Antibody variants against a DUF2693 domain-containing protein

The target was a DUF2693 domain-containing protein from Cytophagales: MNKLTNQDRSQVFSTAWSVLPDCTNFAEALRKAWASYKLRKAMNEGIVAFVYRKKDGSFRPAAGTLQLDLLHTDYTPKSEREPQLSVLTYFDAQRMDWRSCKVANLLLAA

The starting antibody Fv, numbered sequentially along each chain: VH: QVQLQESGPGLVKPSQTLSLTCTVSAYSSIRFYYWNWIRQHPGKGLEWIGYITDSGSTNYNPSLKSRVTISRDTSKNQFSLKLSSVTAADTAVYYCARSLGSFILDSWGQGTTLTVSS VL: DIQMTQSPSSLSASVGDRVTITCRASQNILAFVAWYQQKPGKVPKPLIYSDSSLQSGVPSRFSGSGSGTDFTLTISSLQPEDVATYFCHQFLRLPWTFGAGTKLELK

Predicted complex (target, then binder):
């Protein structure tokens, strides 16, 4: 959490460019990109609560993790598709399955 | 289906340390549950006391943190609350509860009444 | 700390009535609200989180709405088994905080 690399900064800016078409301006895209970076980092250390906007405009709260050693072997990823920067993919603890949401749709939360 | 059960003394004198234990009947190999203590004061709402994670990390309500210790004994499927220097203001029904990480509280124990009285 | 102000503190309603319970957060909590039902002598049970996500086994007559600071739990047609105390809960920020509860009675 305290150590931020140039590779991390580059990935955040790349994410911002990728989500910009869904955002009002680059400042918003950058805020969403940083939010997704913080979420992914926190999810590697446990279960994280966050909220995103669904297509119908409603909010979906989620409890997500990327810490695979918390999971039973039956729930490990079945696919090795490259992750998209504009999409947050996570293990959903409520659904007990993998889910994703668009980074642009994240609500900023603690 | 997980079940939680609180146990403890029921009555504690002022200035003593309250000690409660929660026994969890069904364990899960999924390690993202947090183990919480919540209390309900007479005639008032609920107050979150704190939690302990599967890895042993704790987080406490700042209003209580100087007096609270939450610990776990994984070999017995138990976690415990110690609250030091109790006063009459600590009289409450105490619940243990499970949460999905920092999310909602999906399973609660039945609660145990603790009275602080001379 | 985020204060949750719940109203009314109690209410009486007839079977079949539409019941509305509100909760107001002292700060914007986005959609980080949950509702719990506690029947007399029983443990609290989660009903709804956020504005529309029902817990498994919760009847469809229960619904939630709102975002930001103002949230509503609605029972579209009250049934006798819905007699309970209802609590809202914010889970955006620690310490988690709860409303004082709404005691729902028949008649």
């Amino acid at each position: 959490m305290n150590k931020l690399t140039n590779q991390d900064r580059s990935q955040v800016f790349s994410t911002a460019w990728s989500v910009l078409p869904d955002c009002t301006n680059f400042a918003e895209a950058l805020r969403k990109a940083w939010a997704s970076y913080k979420l992914r980092k926190a999810m590697n250390e446990g279960i994280v609560a966050f909220v995103y906007r669904k297509k119908d405009g409603s909010f979906r709260p989620a409890a997500g993790t990327l810490q695979l050693d918390l999971l039973h072997t039956d729930y490990t990823p079945k696919s090795e598709r490259e992750p998209q920067l504009s999409v947050l993919t996570y293990f959903d603890a409520q659904r007990m399955d993998w889910r994703s949401c668009k980074v642009a749709n994240l609500l900023l939360a603690a | 289906q997980v079940q939680l059960q609180e146990s403890g003394p029921g009555l504690v004198k002022p200035s003593q340390t309250l000690s409660l234990t929660c026994t969890v009947s069904a364990y899960s190999s999924i390690r993202f549950y947090y183990w919480n203590w919540i209390r309900q004061h007479p005639g008032k709402g609920l107050e979150w006391i704190g939690y302990i994670t599967d890895s042993g990390s704790t987080n406490y309500n700042p209003s209580l943190k100087s007096r609270v210790t939450i610990s776990r004994d994984t070999s017995k499927n138990q976690f415990s609350l110690k609250l030091s220097s109790v006063t009459a203001a600590d009289t409450a029904v105490y619940y243990c509860a499970r949460s999905l990480g920092s999310f909602i509280l999906d399973s609660w124990g039945q609660g145990t009444t603790l009275t602080v009285s001379s | 700390d985020i204060q949750m102000t719940q109203s009314p503190s109690s209410l009486s309603a007839s079977v079949g009535d539409r019941v509305t319970i509100t909760c107001r957060a002292s700060q914007n909590i986005l959609a980080f609200v949950a509702w719990y039902q506690q029947k007399p002598g029983k443990v609290p049970k989660p009903l709804i989180y956020s504005d529309s996500s029902l817990q498994s086994g919760v009847p469809s007559r229960f619904s939630g709405s709102g975002s930001g600071t103002d949230f509503t739990l609605t029972i579209s047609s009250l049934q006798p088994e819905d007699v309970a105390t209802y609590f809202c809960h914010q889970f955006l920020r620690l310490p988690w905080t709860f409303g004082a509860g709404t005691k729902l009675e028949l008649k």

All structures and outcomes here are unverified predictions from a structural model, not measurements.

For binding to the target, heavy-chain Ser29Ala/Ile30Val/Arg31Ile in CDR-H1 with light-chain Leu92Ile in CDR-L3 was predicted to be detrimental. Neither this variant nor the starting antibody could be placed reliably on the target, so no contacts explained the decline. The starting antibody remained the working design.

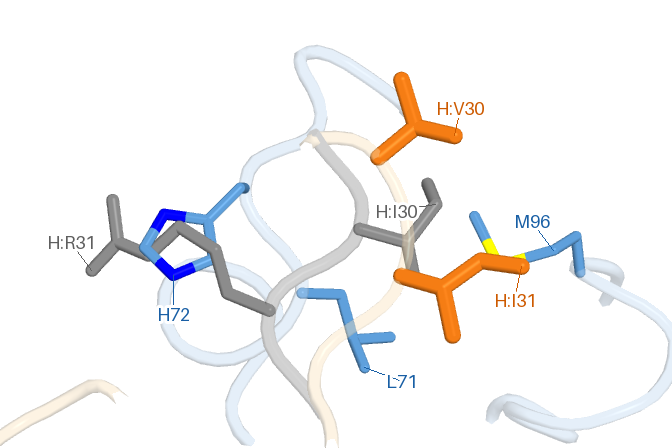
Heavy-chain Ile30Val/Arg31Ile near target Leu71, His72 and Met96, with old side chains gray, new ones orange and target residues blue. These views use one predicted model apiece and draw its polar contacts as dashes; the text follows the consensus of the predictions, so the two can differ.

The next variant carried heavy-chain Ser102Tyr, and binding dropped, according to the model. A large aromatic ring in CDR-H3 offered more surface for packing, but the antibody still found no definite position on the target, and the replacement was set aside.

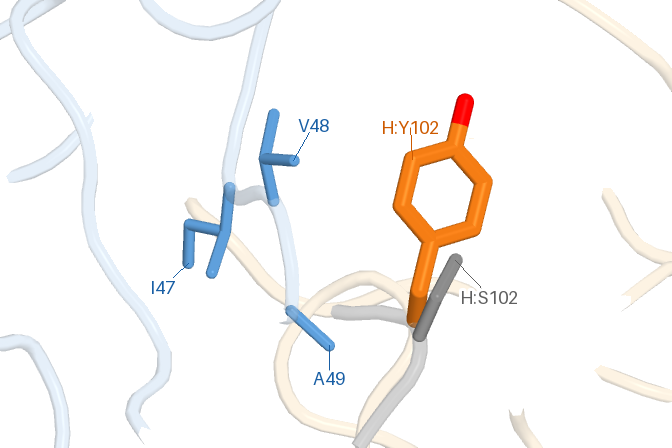
Heavy-chain Ser102Tyr with target Ile47, Val48 and Ala49.

Here heavy-chain Phe32Gly/Gly101Ile/Ser102Tyr/Phe103Leu lowered predicted binding. The variant removed a ring from CDR-H1 and rebuilt the middle of CDR-H3 with largely hydrophobic side chains. Its placement was again too uncertain to interpret, and the starting antibody stayed.

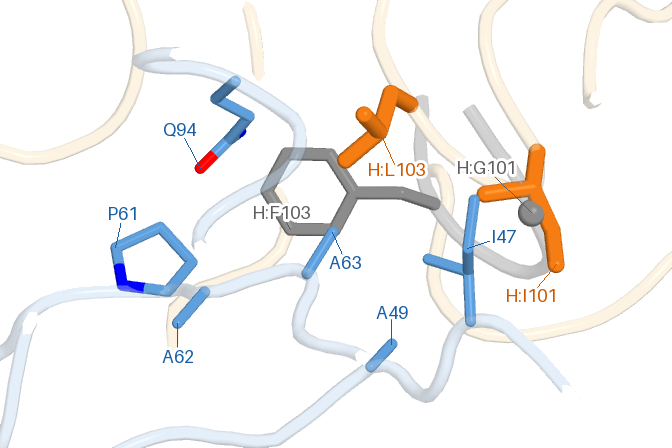
Heavy-chain Phe103Leu/Gly101Ile with target Ile47, Ala49, Pro61 and Gln94.

In terms of predicted binding, heavy-chain Phe32Gly/Leu100Arg/Gly101Ile/Ser102Tyr was a large improvement and became the working design. The antibody now had a defined pose. In its CDR-H3, Arg100 hydrogen-bonded to the backbone of target Gln94 and lay against that residue and Met96. Heavy-chain Ile101 rested on target Ile47, while Tyr102 covered target Ile47, Ala49 and Ala63 and used its own backbone to hydrogen-bond to Gln94. Heavy-chain Gly32 only grazed target Met96.

The loop thus paired greasy side chains with a nonpolar patch and polar groups with the glutamine beside it. This variant differed from the previous one only in having heavy-chain Arg100 and keeping Phe103, so one or both probably mattered, though no single replacement could take the credit.

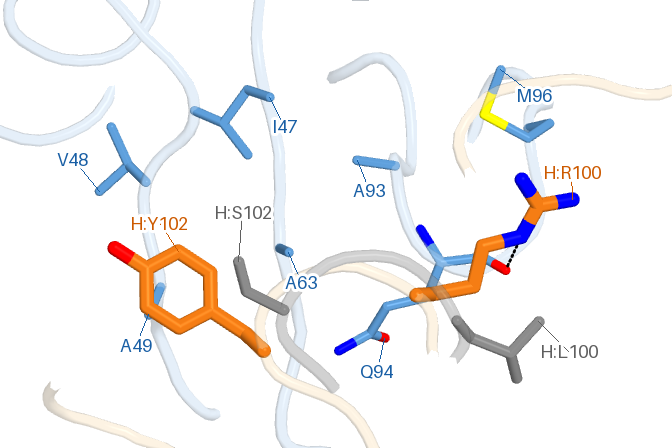
Heavy-chain Leu100Arg/Ser102Tyr with target Ile47, Ala49, Ala63, Gln94 and Met96.

For binding, light-chain Asp51Arg was predicted to be strongly detrimental. This CDR-L2 aspartate had sat against target Ser58 and Phe59, hydrogen-bonding to the Phe59 backbone, and with arginine the complex lost its defined pose. A short carboxylate is well suited to accepting a bond from a backbone amide, a role that a long, positive donor presumably could not fill. The aspartate stayed.

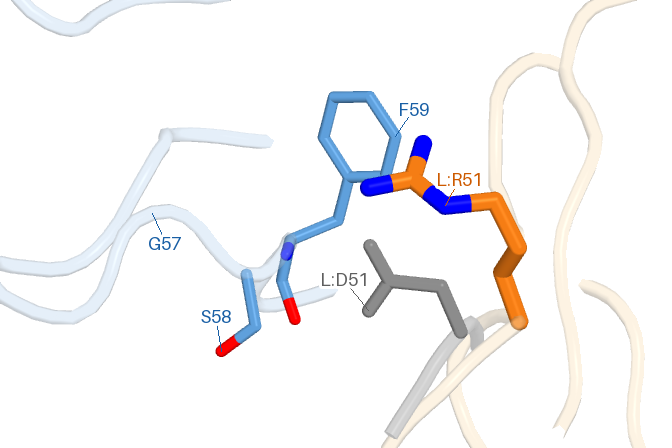
Light-chain Asp51Arg with target Gly57, Ser58 and Phe59.

Heavy-chain Arg100Ala was tried, and modelled binding fell sharply. A methyl group could provide neither the hydrogen bond to the target Gln94 backbone nor the long stem that had lain along Gln94 and Met96. No reliable pose survived this single replacement, suggesting that the arginine, which was retained, anchored the loop.

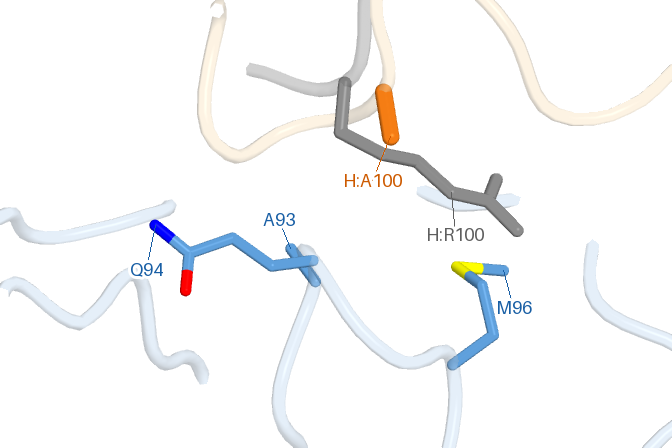
Heavy-chain Arg100Ala with target Ala93, Gln94 and Met96.

Here heavy-chain Arg31Ile/Arg100Gly/Tyr102Met with light-chain Ser50Lys greatly lowered predicted binding, and the variant was discarded. Heavy-chain Arg31 had only brushed target His72 and Met96, but the arginine and tyrosine of CDR-H3 had gripped Gln94 and the nonpolar patch, and light-chain Ser50 had rested on target Pro61. The variant could not be placed with confidence. Losing heavy-chain Arg100 may have been enough, though the effects could not be separated.

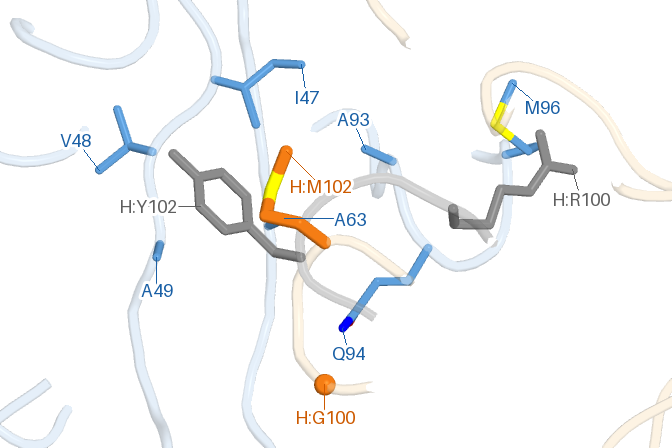
Heavy-chain Tyr102Met/Arg100Gly with target Ile47, Ala49, Ala63, Gln94 and Met96.

In terms of predicted binding, light-chain Leu92Ile was neither a gain nor a loss relative to the working design. Both isomers made only glancing contact with target Ala49, and the disappearance of a hydrogen bond from light-chain Ser52 to target Ser58 had no evident cost. This edge position seemed to accept either hydrophobic shape, and leucine was kept.

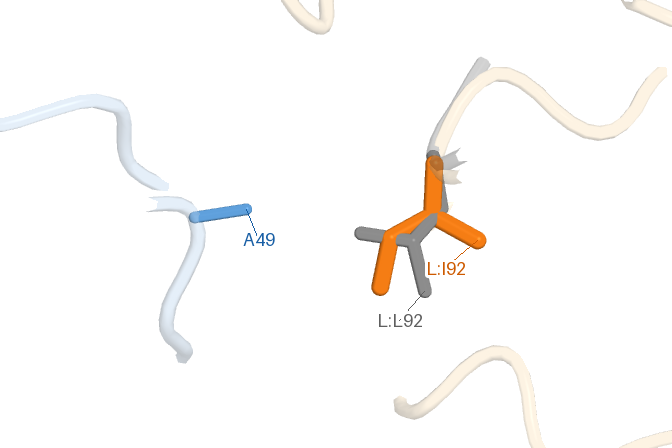
Light-chain Leu92Ile with target Ala49.

For binding, heavy-chain Tyr102Arg with light-chain Leu30Met/Tyr49Arg/Asp51Lys was predicted to be highly detrimental. Besides the CDR-H3 tyrosine and the CDR-L2 aspartate, it replaced light-chain Leu30, which had leaned on target Val51, and the framework residue Tyr49, which had packed against target Pro61 and hydrogen-bonded to Arg95. The pose became uncertain. Positive charges plausibly suited neither the nonpolar surfaces nor the backbone of target Phe59, and none of these replacements was kept.

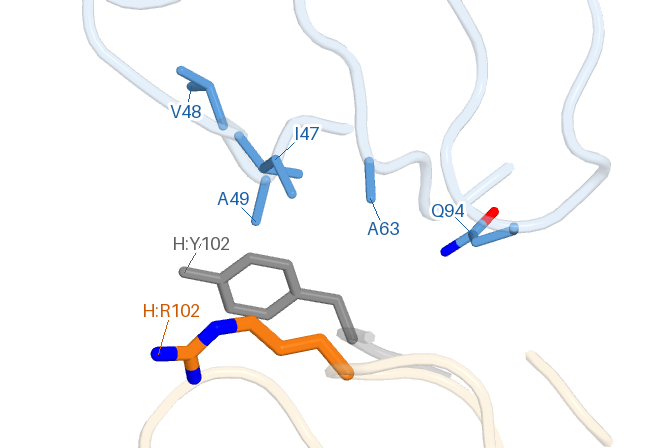
Heavy-chain Tyr102Arg with target Ile47, Ala49, Ala63 and Gln94.

With heavy-chain Tyr102Leu, binding dropped steeply in the model. Leucine preserved hydrophobic character and could in principle have made the same backbone hydrogen bond to target Gln94, yet no dependable pose remained. The broad, flat ring was probably needed to span target Ile47, Ala49 and Ala63, and the tyrosine stayed.

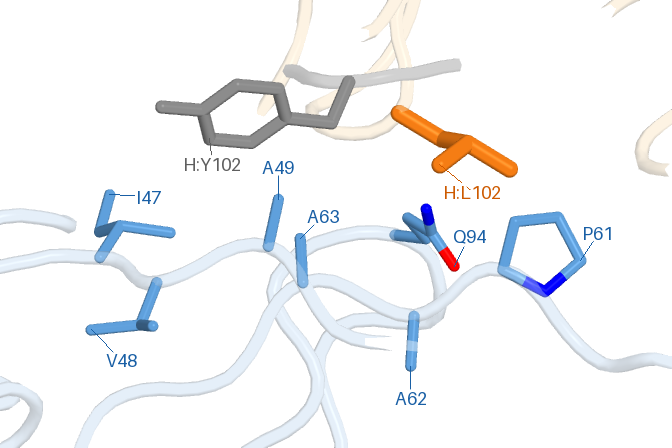
Heavy-chain Tyr102Leu with target Ile47, Ala49, Ala63 and Gln94.

Here heavy-chain Ile104Tyr raised predicted binding and was carried into the working design. Neither side chain made a persistent contact with the target, but the backbone of nearby heavy-chain Ile101 gained a hydrogen bond to target Gln94. The tyrosine may have acted indirectly, supporting a CDR-H3 shape that presented its backbone better.

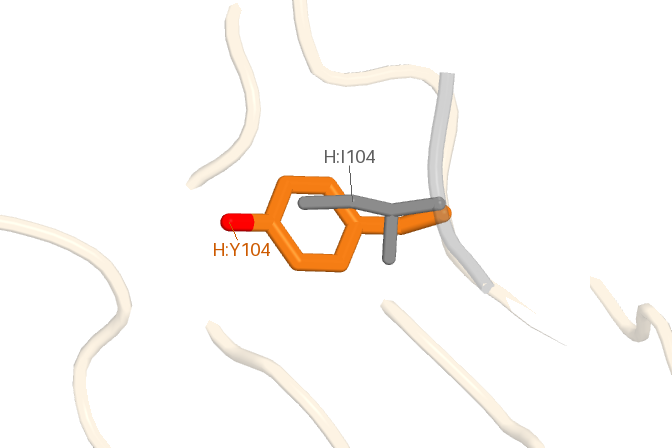
Heavy-chain Ile104Tyr, with no target residue close enough to be drawn.

In terms of predicted binding, heavy-chain Ile101Tyr was a step backward from the working design. The ring kept the contact with target Ile47, reached Leu71 and Ala93, and hydrogen-bonded to the Leu70 backbone, while light-chain Phe32 picked up target Ala62. However, the bond from the heavy-chain residue 101 backbone to target Gln94 was gone. The extra reach may have come at the expense of the loop's seating, and isoleucine was retained.

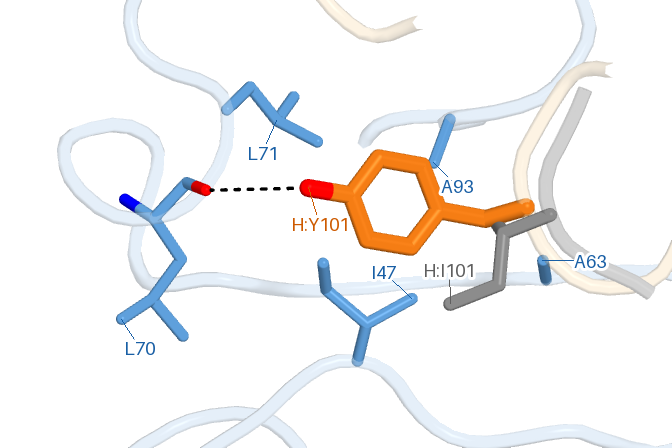
Heavy-chain Ile101Tyr with target Ile47, Leu70, Leu71 and Ala93.

For binding, light-chain Leu92Asp was predicted to be very detrimental. The faint contact with target Ala49 vanished, while light-chain Leu30 gained one with target Leu107. Those small shifts hardly explained so large a fall. Since isoleucine had been tolerated, the cost may have come from putting a charge beside a nonpolar surface. Leucine stayed.

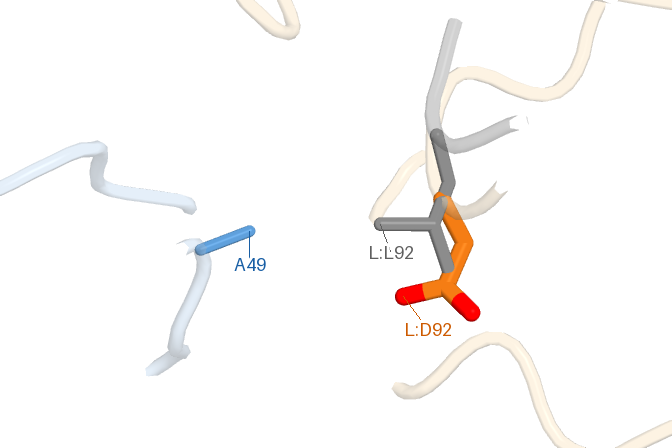
Light-chain Leu92Asp with target Ala49.

Another variant combined heavy-chain Asp54Tyr/Arg100Lys/Phe103Ser with light-chain Ser52Gly, and computed binding declined. Heavy-chain Lys100 preserved the packing and backbone hydrogen bond at target Gln94 but no longer reached Met96, and Ser103 merely skimmed Gln94 where the phenylalanine had lain against it. Heavy-chain position 54, in CDR-H2, had no lasting contact before or after, and light-chain Gly52 gave up slight contacts with target Lys54 and Ser58. Lysine appeared to be a partial substitute for arginine, but the loss could not be assigned to one replacement, and none was adopted.

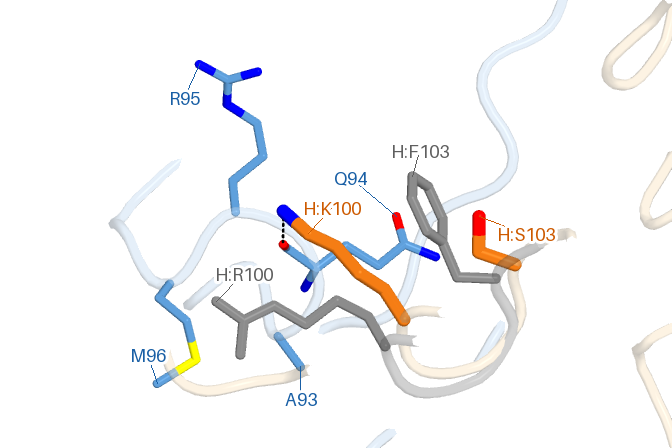
Heavy-chain Arg100Lys/Phe103Ser with target Ala93, Gln94, Arg95 and Met96.

Here light-chain Ser50Phe lowered predicted binding. The ring sat on target Pro61, as the serine had, but contacts shifted around it. Heavy-chain Ser55 gained a hydrogen bond to target His72, heavy-chain Tyr102 regained packing on target Ile47, and light-chain Leu30 reached target Ala110. Meanwhile light-chain Ala31 left target Val51 and Phe59, and heavy-chain Ile101 lost its backbone bond to target Gln94. The added bulk seemed to disturb the close fit, so serine was kept.

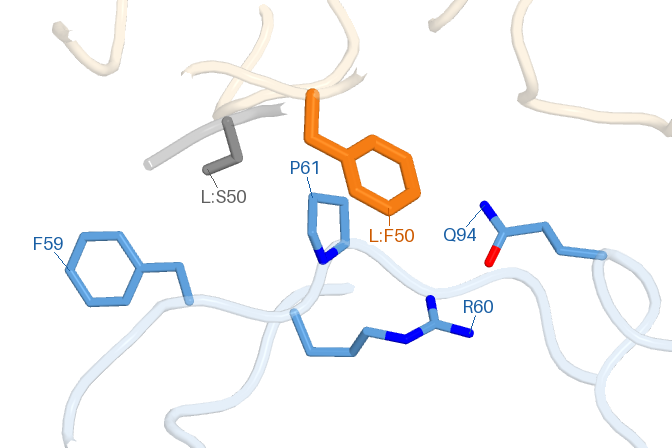
Light-chain Ser50Phe with target Phe59, Arg60, Pro61 and Gln94.

In terms of predicted binding, light-chain Asn28Leu/Ala31Pro/Asp51Ser/Ser52Thr was a large step backward and was not retained. Light-chain Ser51 made none of the aspartate's contacts with target Ser58 and Phe59, and Pro31 kept target Val51 but exchanged Phe59 for Pro61. Light-chain positions 28 and 52 lost their marginal contacts. Elsewhere in that chain, Leu30 came off target Val51, Phe32 came off target Phe50, and Tyr49 lost a hydrogen bond to the target Pro61 backbone. A new bond from heavy-chain Ser55 to target His72 evidently did not offset this general loosening of the light chain.

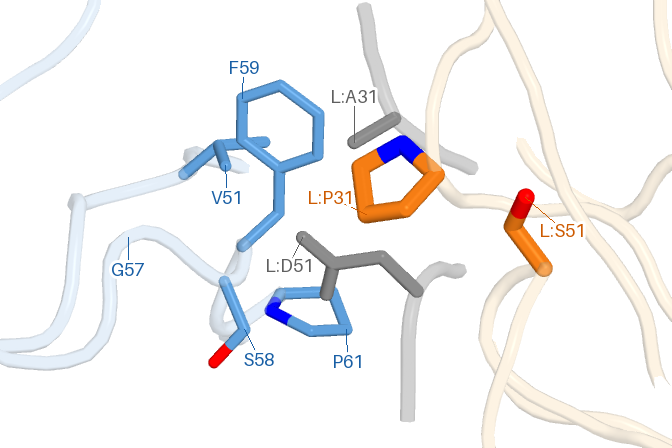
Light-chain Ala31Pro/Asp51Ser with target Val51, Ser58, Phe59 and Pro61.

For binding, heavy-chain Arg100Leu, a return to the starting residue, was predicted to be strongly detrimental. The antibody shifted on the target, and the leucine only grazed target Ile47 and Gln94, without the hydrogen bond or the Met96 contact. Together with the alanine and lysine variants, this suggested that the position needed length and a hydrogen-bond donor at the tip. Arginine stayed.

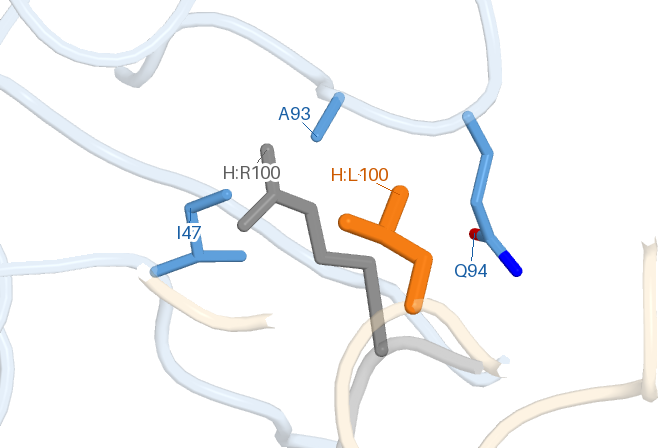
Heavy-chain Arg100Leu with target Ile47, Ala93 and Gln94.

Light-chain Ala31Asp was tried, and binding fell heavily in the model. The CDR-L1 alanine had nestled against target Val51 and Phe59, and with aspartate no trustworthy pose was found. A larger, charged group was probably costly to bury against those hydrophobic side chains, and alanine was kept.

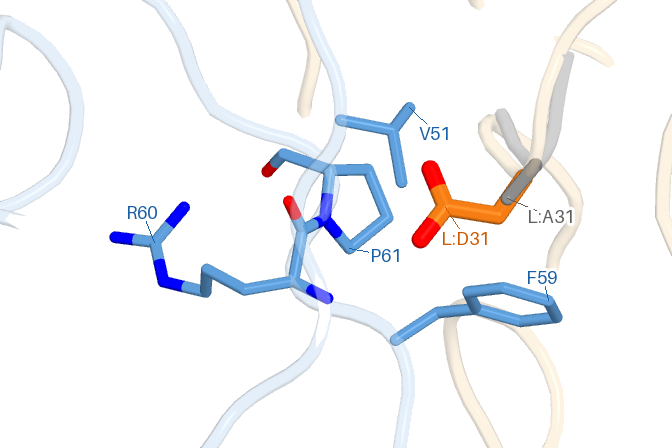
Light-chain Ala31Asp with target Val51, Phe59, Arg60 and Pro61.

The best design overall carried heavy-chain Phe32Gly/Leu100Arg/Gly101Ile/Ser102Tyr/Ile104Tyr and the original light chain. It was predicted to bind far better than the starting antibody, although its modelled interface was only moderately certain.

Its sequence was: VH: QVQLQESGPGLVKPSQTLSLTCTVSAYSSIRGYYWNWIRQHPGKGLEWIGYITDSGSTNYNPSLKSRVTISRDTSKNQFSLKLSSVTAADTAVYYCARSRIYFYLDSWGQGTTLTVSS VL: DIQMTQSPSSLSASVGDRVTITCRASQNILAFVAWYQQKPGKVPKPLIYSDSSLQSGVPSRFSGSGSGTDFTLTISSLQPEDVATYFCHQFLRLPWTFGAGTKLELK

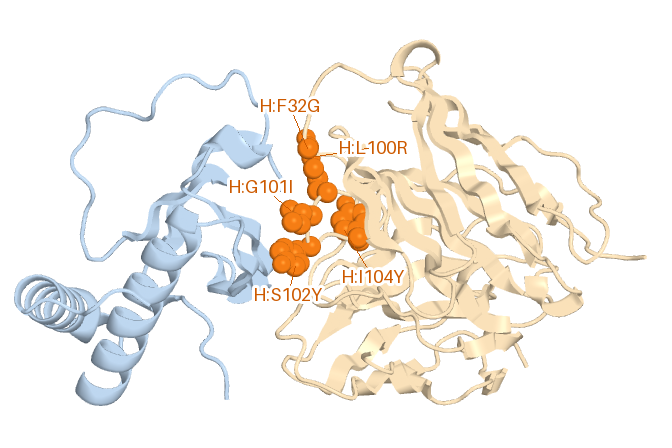
The final complex, with the target pale blue, the antibody pale orange and the side chains that differ from the start as orange spheres.

The predictions favored a binder that held target Gln94 through hydrogen bonds while covering the nonpolar surface beside it. In the heavy chain, that meant a long donor at position 100, preferably arginine, reaching the target Gln94 backbone and Met96. It also meant isoleucine at 101 on target Ile47 and tyrosine at 102 over target Ala49 and Ala63, both bonding to Gln94 through their backbones. Heavy-chain Phe103 lay against the same glutamine, and tyrosine at 104 seemed to help without touching the target.

In the light chain, the predictions favored small residues at the close contacts, with Ala31 against target Val51 and Phe59 and Ser50 on target Pro61, and a short acceptor, Asp51, for the target Phe59 backbone. Around them, light-chain Leu30 and Phe32 covered the target strand from Ala49 to Val51, while the framework residues Tyr49 and Ser67 met target Pro61 and Phe59, respectively. The model disfavored negative charge at light-chain 31 or 92, positive charge at light-chain 51, nonpolar substitutes for heavy-chain Arg100, and leucine in place of heavy-chain Tyr102. It also disfavored rings at heavy-chain 101 and light-chain 50, where new contacts came with the loss of a hydrogen bond to target Gln94.